# Redesigning a minibinder against a cyanobacterial AIG2-like protein

The target is a gamma-glutamylcyclotransferase AIG2-like domain-containing protein from Cyanophyceae.

Target sequence: MLKVFVYGTLKPGEINYQRYCDQVAEVQEAIAYGKLFALPFGYPAAIFPENYLVRGYVLSFLDSTVLTALDELEDYHPDRLASQNDYQRHRVEVYHSNLEPLAKVWTYSMSRQKIAAYGGVFIKNGWWDFKLDYIF

Starting binder: MTYKERFLDHIIRLDSEMEGRMAHRAIILVNVLRDFGLDDLADRIDDLNDDGTLSLEQLQAAAREALAEVERQRAEQ

A model of the two together, with the target as the first chain:
Amino acid sequence: MLKVFVYGTLKPGEINYQRYCDQVAEVQEAIAYGKLFALPFGYPAAIFPENYLVRGYVLSFLDSTVLTALDELEDYHPDRLASQNDYQRHRVEVYHSNLEPLAKVWTYSMSRQKIAAYGGVFIKNGWWDFKLDYIF
Amino acid sequence: MTYKERFLDHIIRLDSEMEGRMAHRAIILVNVLRDFGLDDLADRIDDLNDDGTLSLEQLQAAAREALAEVERQRAEQ
């Protein structure tokens, strides 16, 4: 079973959920230790691990081929230099809301240097939503 | 300026070096177009994106239309 922690446009209620996650088998609220940023491009980025909380969901899929579609969406290509990818895919520890361990799952992150270059704005409460406003 | 408006401004200011991520930007733009009631335009952009024929100029023109619609709706309030 494929498990992915999502904190942005792939969350239930966000634009990419319907397009990429129609085969989702399980949706579980989760948190991870990281820093979350709003990008002026209409999507967020995060750094893991960090001493803040990123709130999101673990999406579970029976069909692991979904990962190929998610990699394409996030511009992650394992055969090229990390600097050439928008996001990098790696494993992250995720927790229940009460901070009890939940799982170690896939997620996508962006380098601190790339977030800074894009003008990312820190989201202290760890919750990104396209309907919210951010001061860039 | 709202987050959606900042996104529209970003699209308008893109250059040819950013075309590699145009499909994802188009998905977001289609959603914004529908939110402002521009469904016919959203359908056109979505179809062009699915076919792989969407140009940067078409994407930017749609974003400009969306921004003009936002300004029109705001003036009516």
């Amino acid at each position: 079973m494929l498990k992915v922690f999502v904190y942005g446009t792939l969350k239930p209620g966000e634009i990419n959920y319907q397009r990429y996650c129609d085969q989702v088998a399980e949706v579980q609220e989760a948190i991870a230790y990281g820093k979350l940023f709003a990008l002026p491009f209409g999507y967020p980025a995060a750094i893991f691990p960090e001493n803040y909380l990123v709130r999101g969901y673990v999406l579970s899929f029976l069909d692991s081929t979904v990962l190929t579609a998610l990699d394409e969406l996030e511009d992650y290509h394992p055969d090229r230099l990390a600097s050439q990818n928008d996001y990098q895919r790696h494993r992250v520890e995720v927790y229940h809301s009460n901070l009890e361990p939940l799982a170690k799952v896939w997620t996508y992150s962006m380098s601190r240097q790339k977030i800074a270059a894009y003008g990312g704005v820190f989201i202290k409460n760890g919750w990104w939503d396209f309907k919210l406003d951010y001061i860039f | 300026m709202t987050y959606k408006e900042r996104f529209l401004d970003h699209i308008i200011r893109l250059d040819s070096e950013m075309e590699g991520r145009m499909a994802h930007r188009a998905i977001i733009l289609v959603n914004v177009l529908r939110d402002f009631g521009l469904d016919d335009l959203a359908d056109r952009i979505d179809d062009l994106n699915d076919d792989g024929t969407l140009s940067l100029e078409q994407l930017q023109a749609a974003a400009r239309e969306a921004l003009a619609e936002v300004e029109r709706q705001r003036a009516e309030q």

All structures and outcomes here are a model's predictions, and none has been measured.

## Trial 1

Q: On the binder, R6 touches target F136, H10 touches F41, I28 touches I15 and F130, and N31 touches I15. Do the predictions favor making R6→I/H10→L/I28→Y/N31→Y?

A: No, deprioritize it; predicted binding falls sharply. The model cannot place the variant reliably. Two bulky tyrosines may crowd helix 2 against target I15. The starting design remains the incumbent, the best so far.

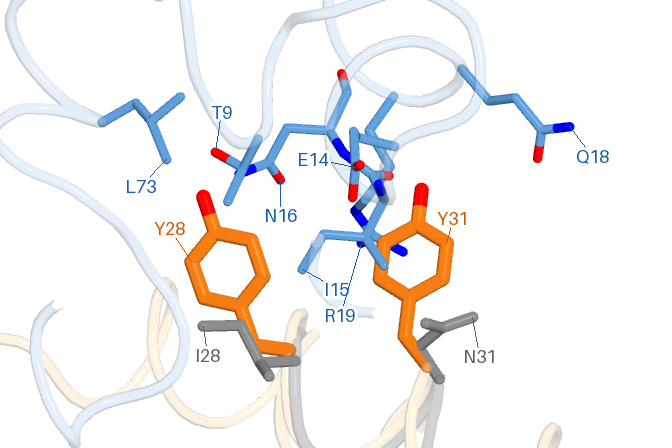
I28→Y/N31→Y overlaid on the earlier pose near target I15 and R19, with old side chains gray, new ones orange and target residues blue. Dashes in these pictures mark polar contacts in a single prediction; the discussion ignores those that don't recur across predictions.

## Trial 2

Q: Binder H24 hydrogen-bonds to target N16 and touches Y43 and L73, I28 lies against I15 and F130, and D46 forms a salt bridge with R19. Does H24→R/I28→D/D46→N enhance predicted binding?

A: No, it greatly reduces it, leaving no trustworthy pose. Aspartate at 28 would bury a charge among nonpolar groups, and asparagine at 46 cannot form a salt bridge. Either could contribute.

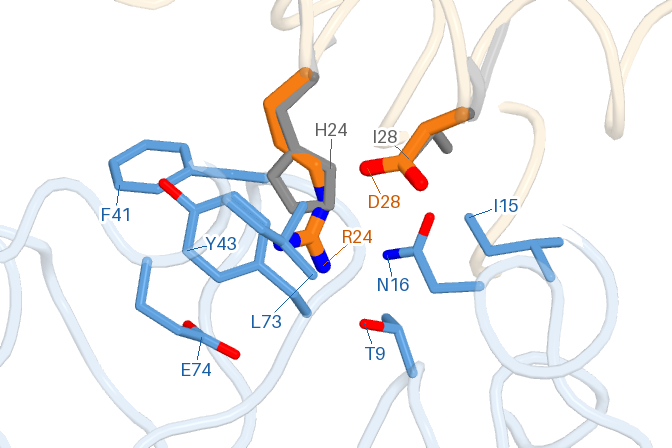
H24→R/I28→D overlaid on the earlier pose near target I15, N16 and Y43.

## Trial 3

Q: Binder R6, N31 and V32 rest on target F136, I15 and F130, respectively. Is R6→W/N31→D/V32→A expected to be affinity-enhancing or affinity-reducing?

A: Expected to be enhancing, and this becomes the incumbent. W6 spreads across target A38, L39, P40 and V121, while D31 and A32 only graze the surface. A broad ring covering that nonpolar patch is the likeliest explanation, though its effect is not isolated.

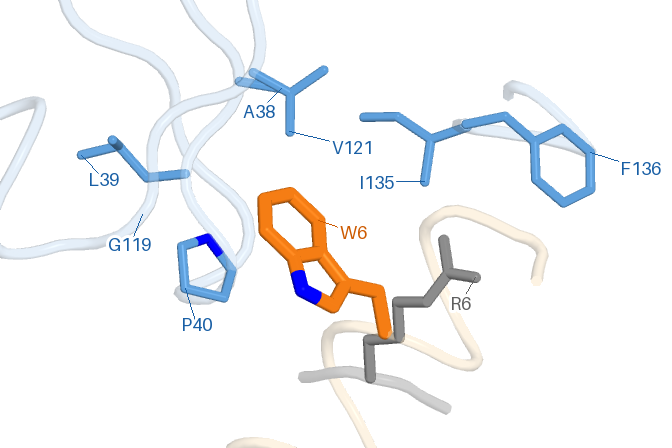
R6→W beside target A38, L39, P40 and V121.

## Trial 4

Q: Binder Y3 nestles against target A38, G42, W128 and F130, hydrogen-bonding to W128 and the L39 backbone. H10 touches P40 and F41, R21 pairs with D86, and D31 makes only glancing contact. What's the predicted outcome of Y3→K/H10→N/R21→F/D31→E?

A: A large reduction, with no dependable binding geometry. Lysine probably cannot replace a ring that both fills a pocket and hydrogen-bonds within it. Phenylalanine at 21 also removes the charge that pairs with target D86.

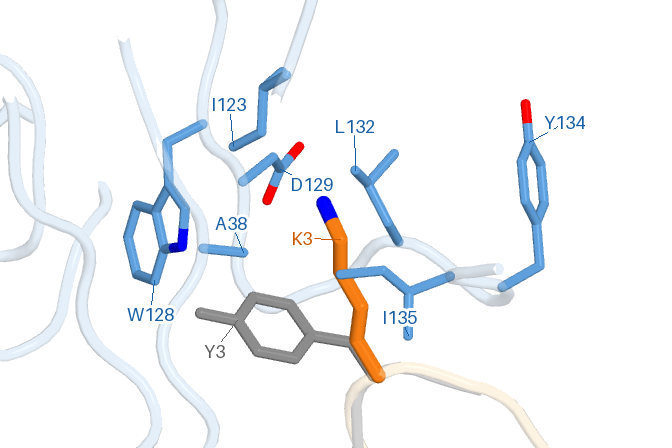
Y3→K overlaid on the earlier pose near target A38 and W128.

## Trial 5

Q: Binder R25 leans on target F41, and I28 on G42 and F130. What is the expected binding outcome of R25→I/I28→M?

A: Probably improved binding, so both substitutions carry forward. I25 keeps the F41 contact, and M28 extends its reach to target T9 and I15. Isoleucine may suit the aromatic neighbor better than a charged residue, while flexible methionine can follow an uneven hollow.

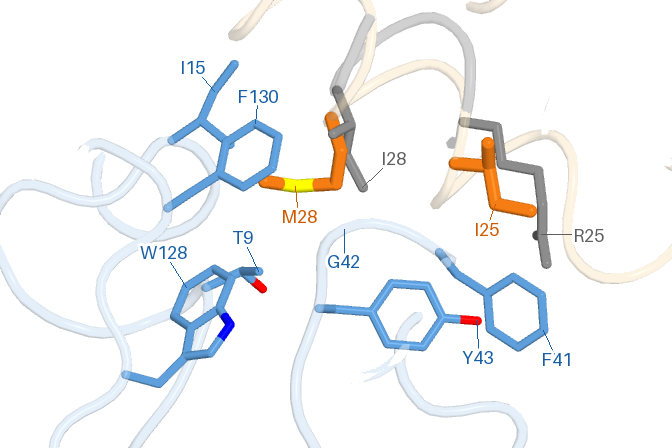
R25→I/I28→M beside target T9, I15, F41 and F130.

## Trial 6

Q: Binder Y3 sits in the pocket around target W128, K4 brushes F130 and K131, and A32 touches F130. Is Y3→M/K4→F/A32→M predicted to be affinity-enhancing, affinity-reducing or affinity-neutral?

A: Strongly affinity-reducing in the model, which finds no convincing pose. Methionine lacks tyrosine's ring and hydroxyl, suggesting that nonpolar character alone is insufficient at 3. The larger residues at 4 and 32 might also crowd target F130.

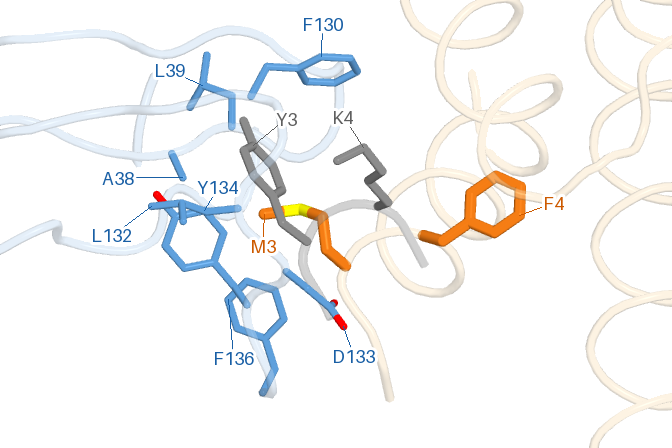
Y3→M/K4→F near target A38, L39 and F130.

## Trial 7

Q: Binder K4 skims target F130 and K131, and F7 contacts F41, G42 and F130. D31 and D46 form salt bridges with target K131 and R19, respectively. Is K4→M/F7→W/D31→P/D46→E worth prioritizing on predicted binding?

A: No; predicted binding drops steeply, and the variant's placement is uncertain. Proline at 31 removes a charge and probably distorts helix 2. Tryptophan may also be too large at 7.

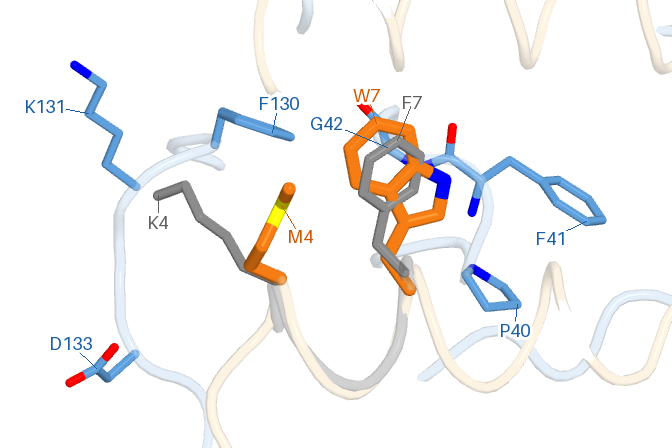
K4→M/F7→W near target F41, G42 and F130.

## Trial 8

Q: Binder Y3 occupies the target's W128 pocket, W6 covers the patch around P40, M18 touches F41, and D31 pairs with K131. Does Y3→R/W6→A/M18→P/D31→E enhance modelled binding?

A: No, it reduces it severely, and no credible complex emerges. Helix 1 loses two aromatic side chains while helix 2 gains a proline, so both packing and shape may suffer.

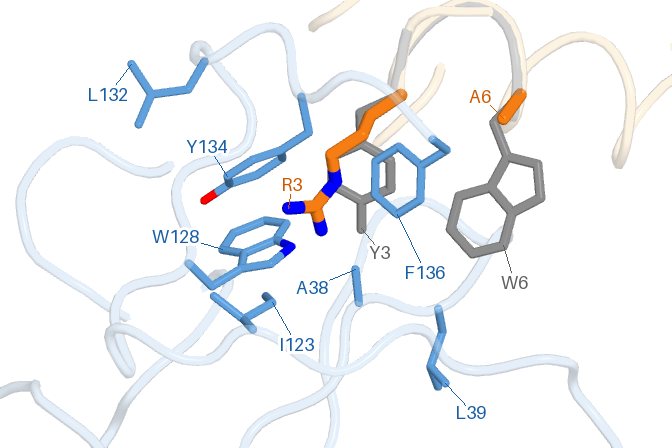
Y3→R/W6→A overlaid on the earlier pose near target A38, L39 and W128.

## Trial 9

Q: Binder K4 lightly meets target F130 and K131. H24 hydrogen-bonds to T9 and N16 and touches Y43 and L73, while A66 has no lasting contact. Should K4→V/H24→K/A66→L be expected to raise or lower affinity?

A: It is expected to raise it, giving a new incumbent. V4 settles against target F130. K24 keeps the Y43 and L73 contacts and trades its hydrogen bonds for a salt bridge with E74. Closer packing and charge pairing may both help; L66 stays off the interface.

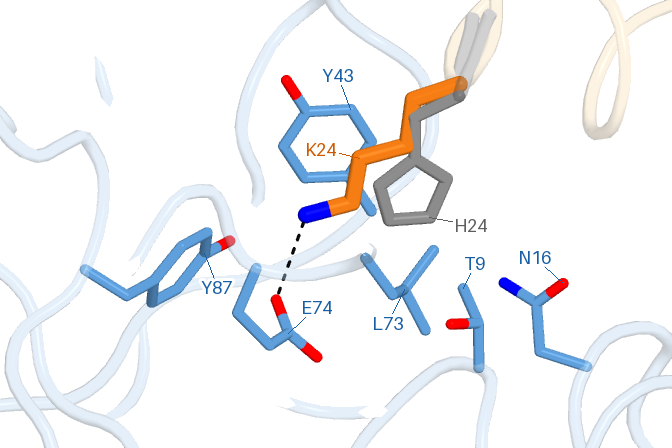
H24→K beside target Y43, L73 and E74.

## Trial 10

Q: Binder L14 and A23 make no consistent contact, I27 touches target I15 and R19, and D35 pairs with K131. What does the model predict for L14→G/A23→S/I27→T/D35→E?

A: An improvement, and all four substitutions are kept. T27 retains only target I15, E35 preserves the salt bridge, and G14 and S23 remain out of contact. These contacts do not explain the gain. Binder E17 now reaches target F41 and Y118, perhaps because glycine lets the preceding loop relax.

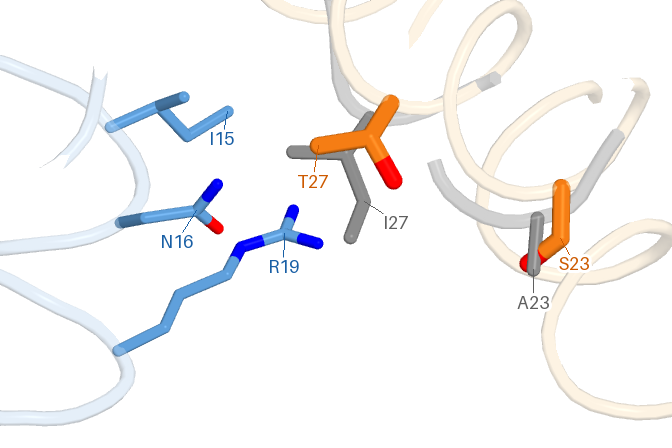
A23→S/I27→T near target I15, N16 and R19.

## Trial 11

Q: Binder Y3 fills its pocket, hydrogen-bonding to target W128 and the L39 and Y43 backbones. R21 pairs with D86, and D31 lies between E14 and K131. What binding outcome is expected from Y3→E/R21→K/D31→R?

A: Probably much diminished binding. K21 preserves arginine's contacts, and R31 switches its salt bridge from target K131 to E14. E3 still bonds to W128 but loses the backbone bonds and much of the packing, making it the leading suspect.

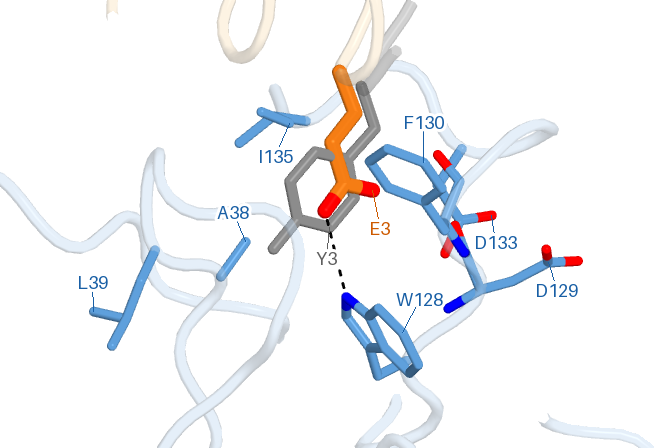
Y3→E beside target L39, W128 and F130.

## Trial 12

Q: Binder M1 makes backbone hydrogen bonds with target I135 and F136. F7 touches F41, G42 and F130, while M28 touches T9, I15, G42 and F130. How does the model categorize M1→F/F7→W/M28→L: affinity-enhancing, affinity-reducing or affinity-neutral?

A: Markedly affinity-reducing. L28 loses target T9 and F130, and F1 loses the backbone bond to F136. W7 adds a bond to the F41 backbone, but binder Y3 loses its bond to W128. Leucine may fit the hollow poorly, and tryptophan may disturb the neighboring pocket.

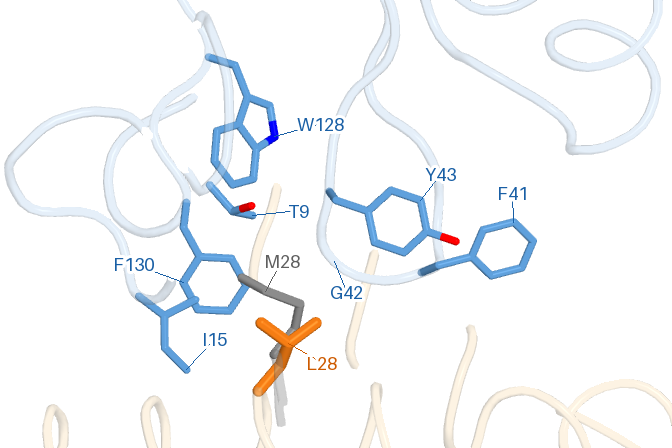
M28→L among target T9, I15, G42 and F130.

## Trial 13

Q: Binder W6 covers target A38, L39, P40, V121 and I135, while D31 and E35 both pair with K131. Would the predictions put W6→F/D31→T/E35→I ahead of the incumbent?

A: No, deprioritize it; predicted binding falls. F6 keeps target P40 and V121 and touches F136, but loses the rest. T31 touches F130, and I35 leaves the interface. A smaller ring and the loss of acidic partners for target K131 are both plausible costs.

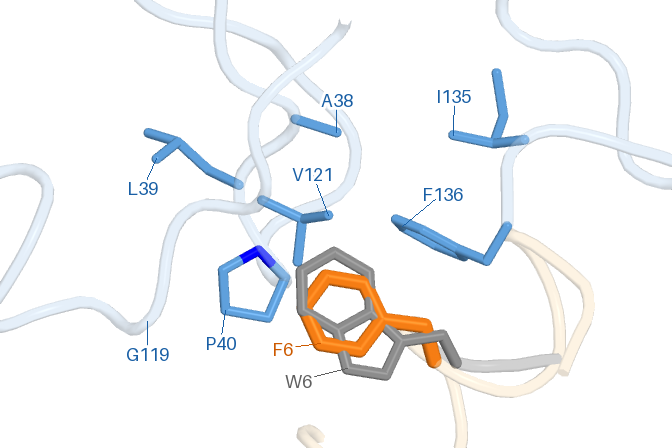
W6→F beside target L39, P40, V121 and F136.

## Trial 14

Q: Binder M1 lies along target I135 and F136, and K24 now rests only on Y43. Does M1→L/K24→F enhance computed binding?

A: No, it reduces it substantially. L1 keeps methionine's contacts, and F24 adds target T9 and L73, so lost contacts cannot explain the decline. A rigid, nonpolar ring may be poorly suited to a site near acidic target E74 and D86.

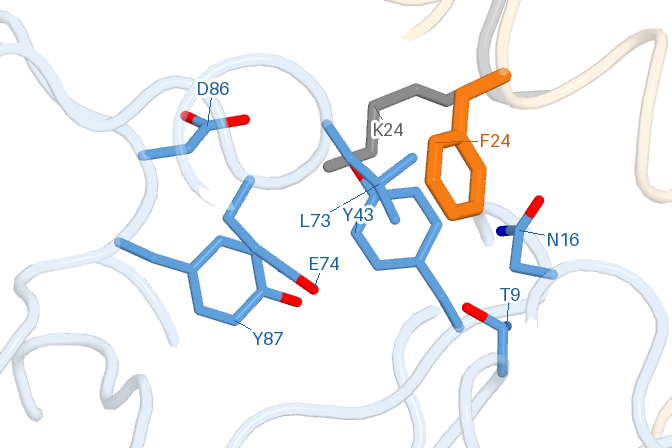
K24→F among target Y43, L73, E74 and D86.

## Trial 15

Q: Binder E17 touches target F41 and Y118, D31 touches I15 and pairs with K131, and A32 meets F130. Is E17→V/D31→W/A32→V expected to strengthen or weaken binding?

A: Expected to weaken it considerably. V17 loses contact, W31 lies against target E14 and I15 without a salt bridge, and V32 still meets F130. Binder Y3 also loses its bond to the target Y43 backbone, suggesting that added bulk shifts the helices.

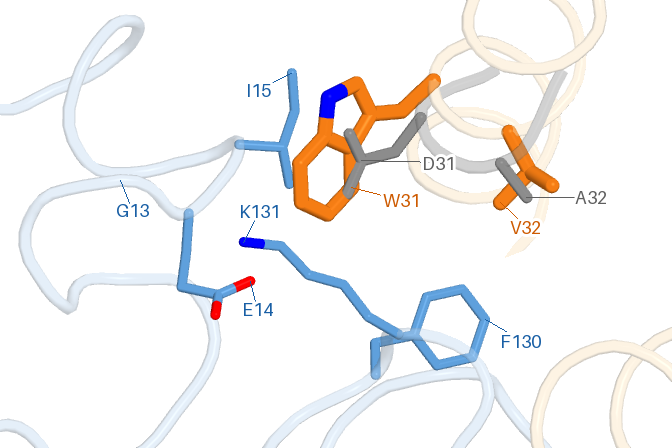
D31→W/A32→V near target E14, I15, F130 and K131.

## Trial 16

Q: Binder T2 grazes target D133, Y134 and I135, and T27 touches I15. R21 lies against F41, hydrogen-bonds to Y118 and pairs with D86. What's the modelled outcome of T2→D/R21→D/T27→V?

A: A large reduction. D2 remains peripheral, and V27 adds target R19. D21 loses arginine's contacts and puts a negative charge beside target D86. That repulsion is the likeliest cause, even though binder K24 takes over the salt bridge.

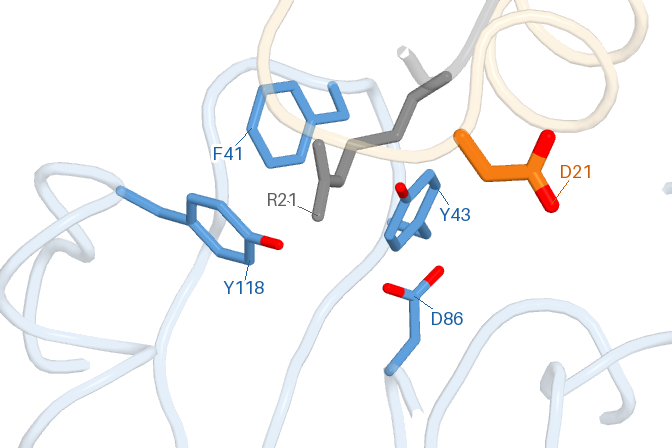
R21→D near target F41, D86 and Y118.

## Trial 17

Q: Binder H10 touches target P40, M18 has no persistent contact, and V30 just reaches R19. What is the expected binding outcome of H10→V/M18→L/V30→W?

A: Probably unchanged binding, so the incumbent stays. V10 keeps target P40, L18 gains F41, and W30 meets I15 as binder D31 loses that contact. These positions may be tolerant, or their effects may cancel.

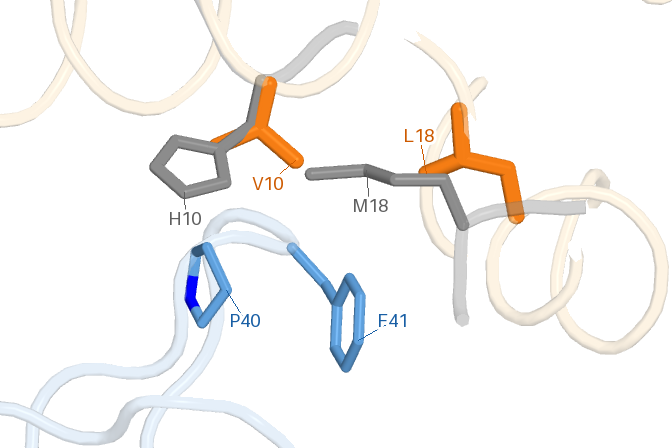
H10→V/M18→L beside target P40 and F41.

## What this target wants

The best design comes from trial 10 and includes the substitutions from trials 3, 5 and 9. It has a confidently modelled interface and is predicted to bind far better than the starting binder.

Final binder: MTYVEWFLDHIIRGDSEMEGRMSKIATMLVDALREFGLDDLADRIDDLNDDGTLSLEQLQAAARELLAEVERQRAEQ

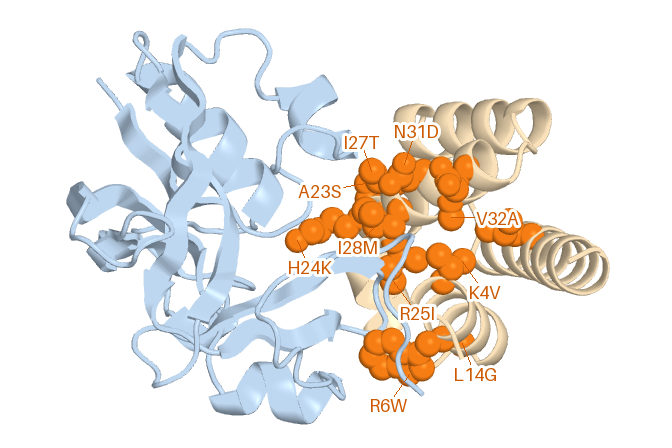
The final complex, with the target pale blue, the binder pale orange and side chains that differ from the start as orange spheres.

Because substitutions came in groups, individual preferences are inferences. The predictions favor an aromatic face on binder helix 1: Y3 for packing and hydrogen bonding in the target's W128 pocket, W6 across A38, L39, P40 and V121, and F7 against F41 and G42. On helix 2, they favor flexible M28 between target I15 and F130, and nonpolar I25 against F41. Compact binder V4 and A32 complete the packing around target F130.

Around that core, the predictions favor complementary charges: binder R21 for target D86, D31 and E35 for K131, and D46 for R19. Lysine suits binder position 24, although its salt bridge with target E74 does not persist.

The predictions argue against replacing binder Y3, shrinking W6, enlarging F7, placing acids at 21 or 28, adding bulky rings at 24 or 31, and putting proline in helix 2.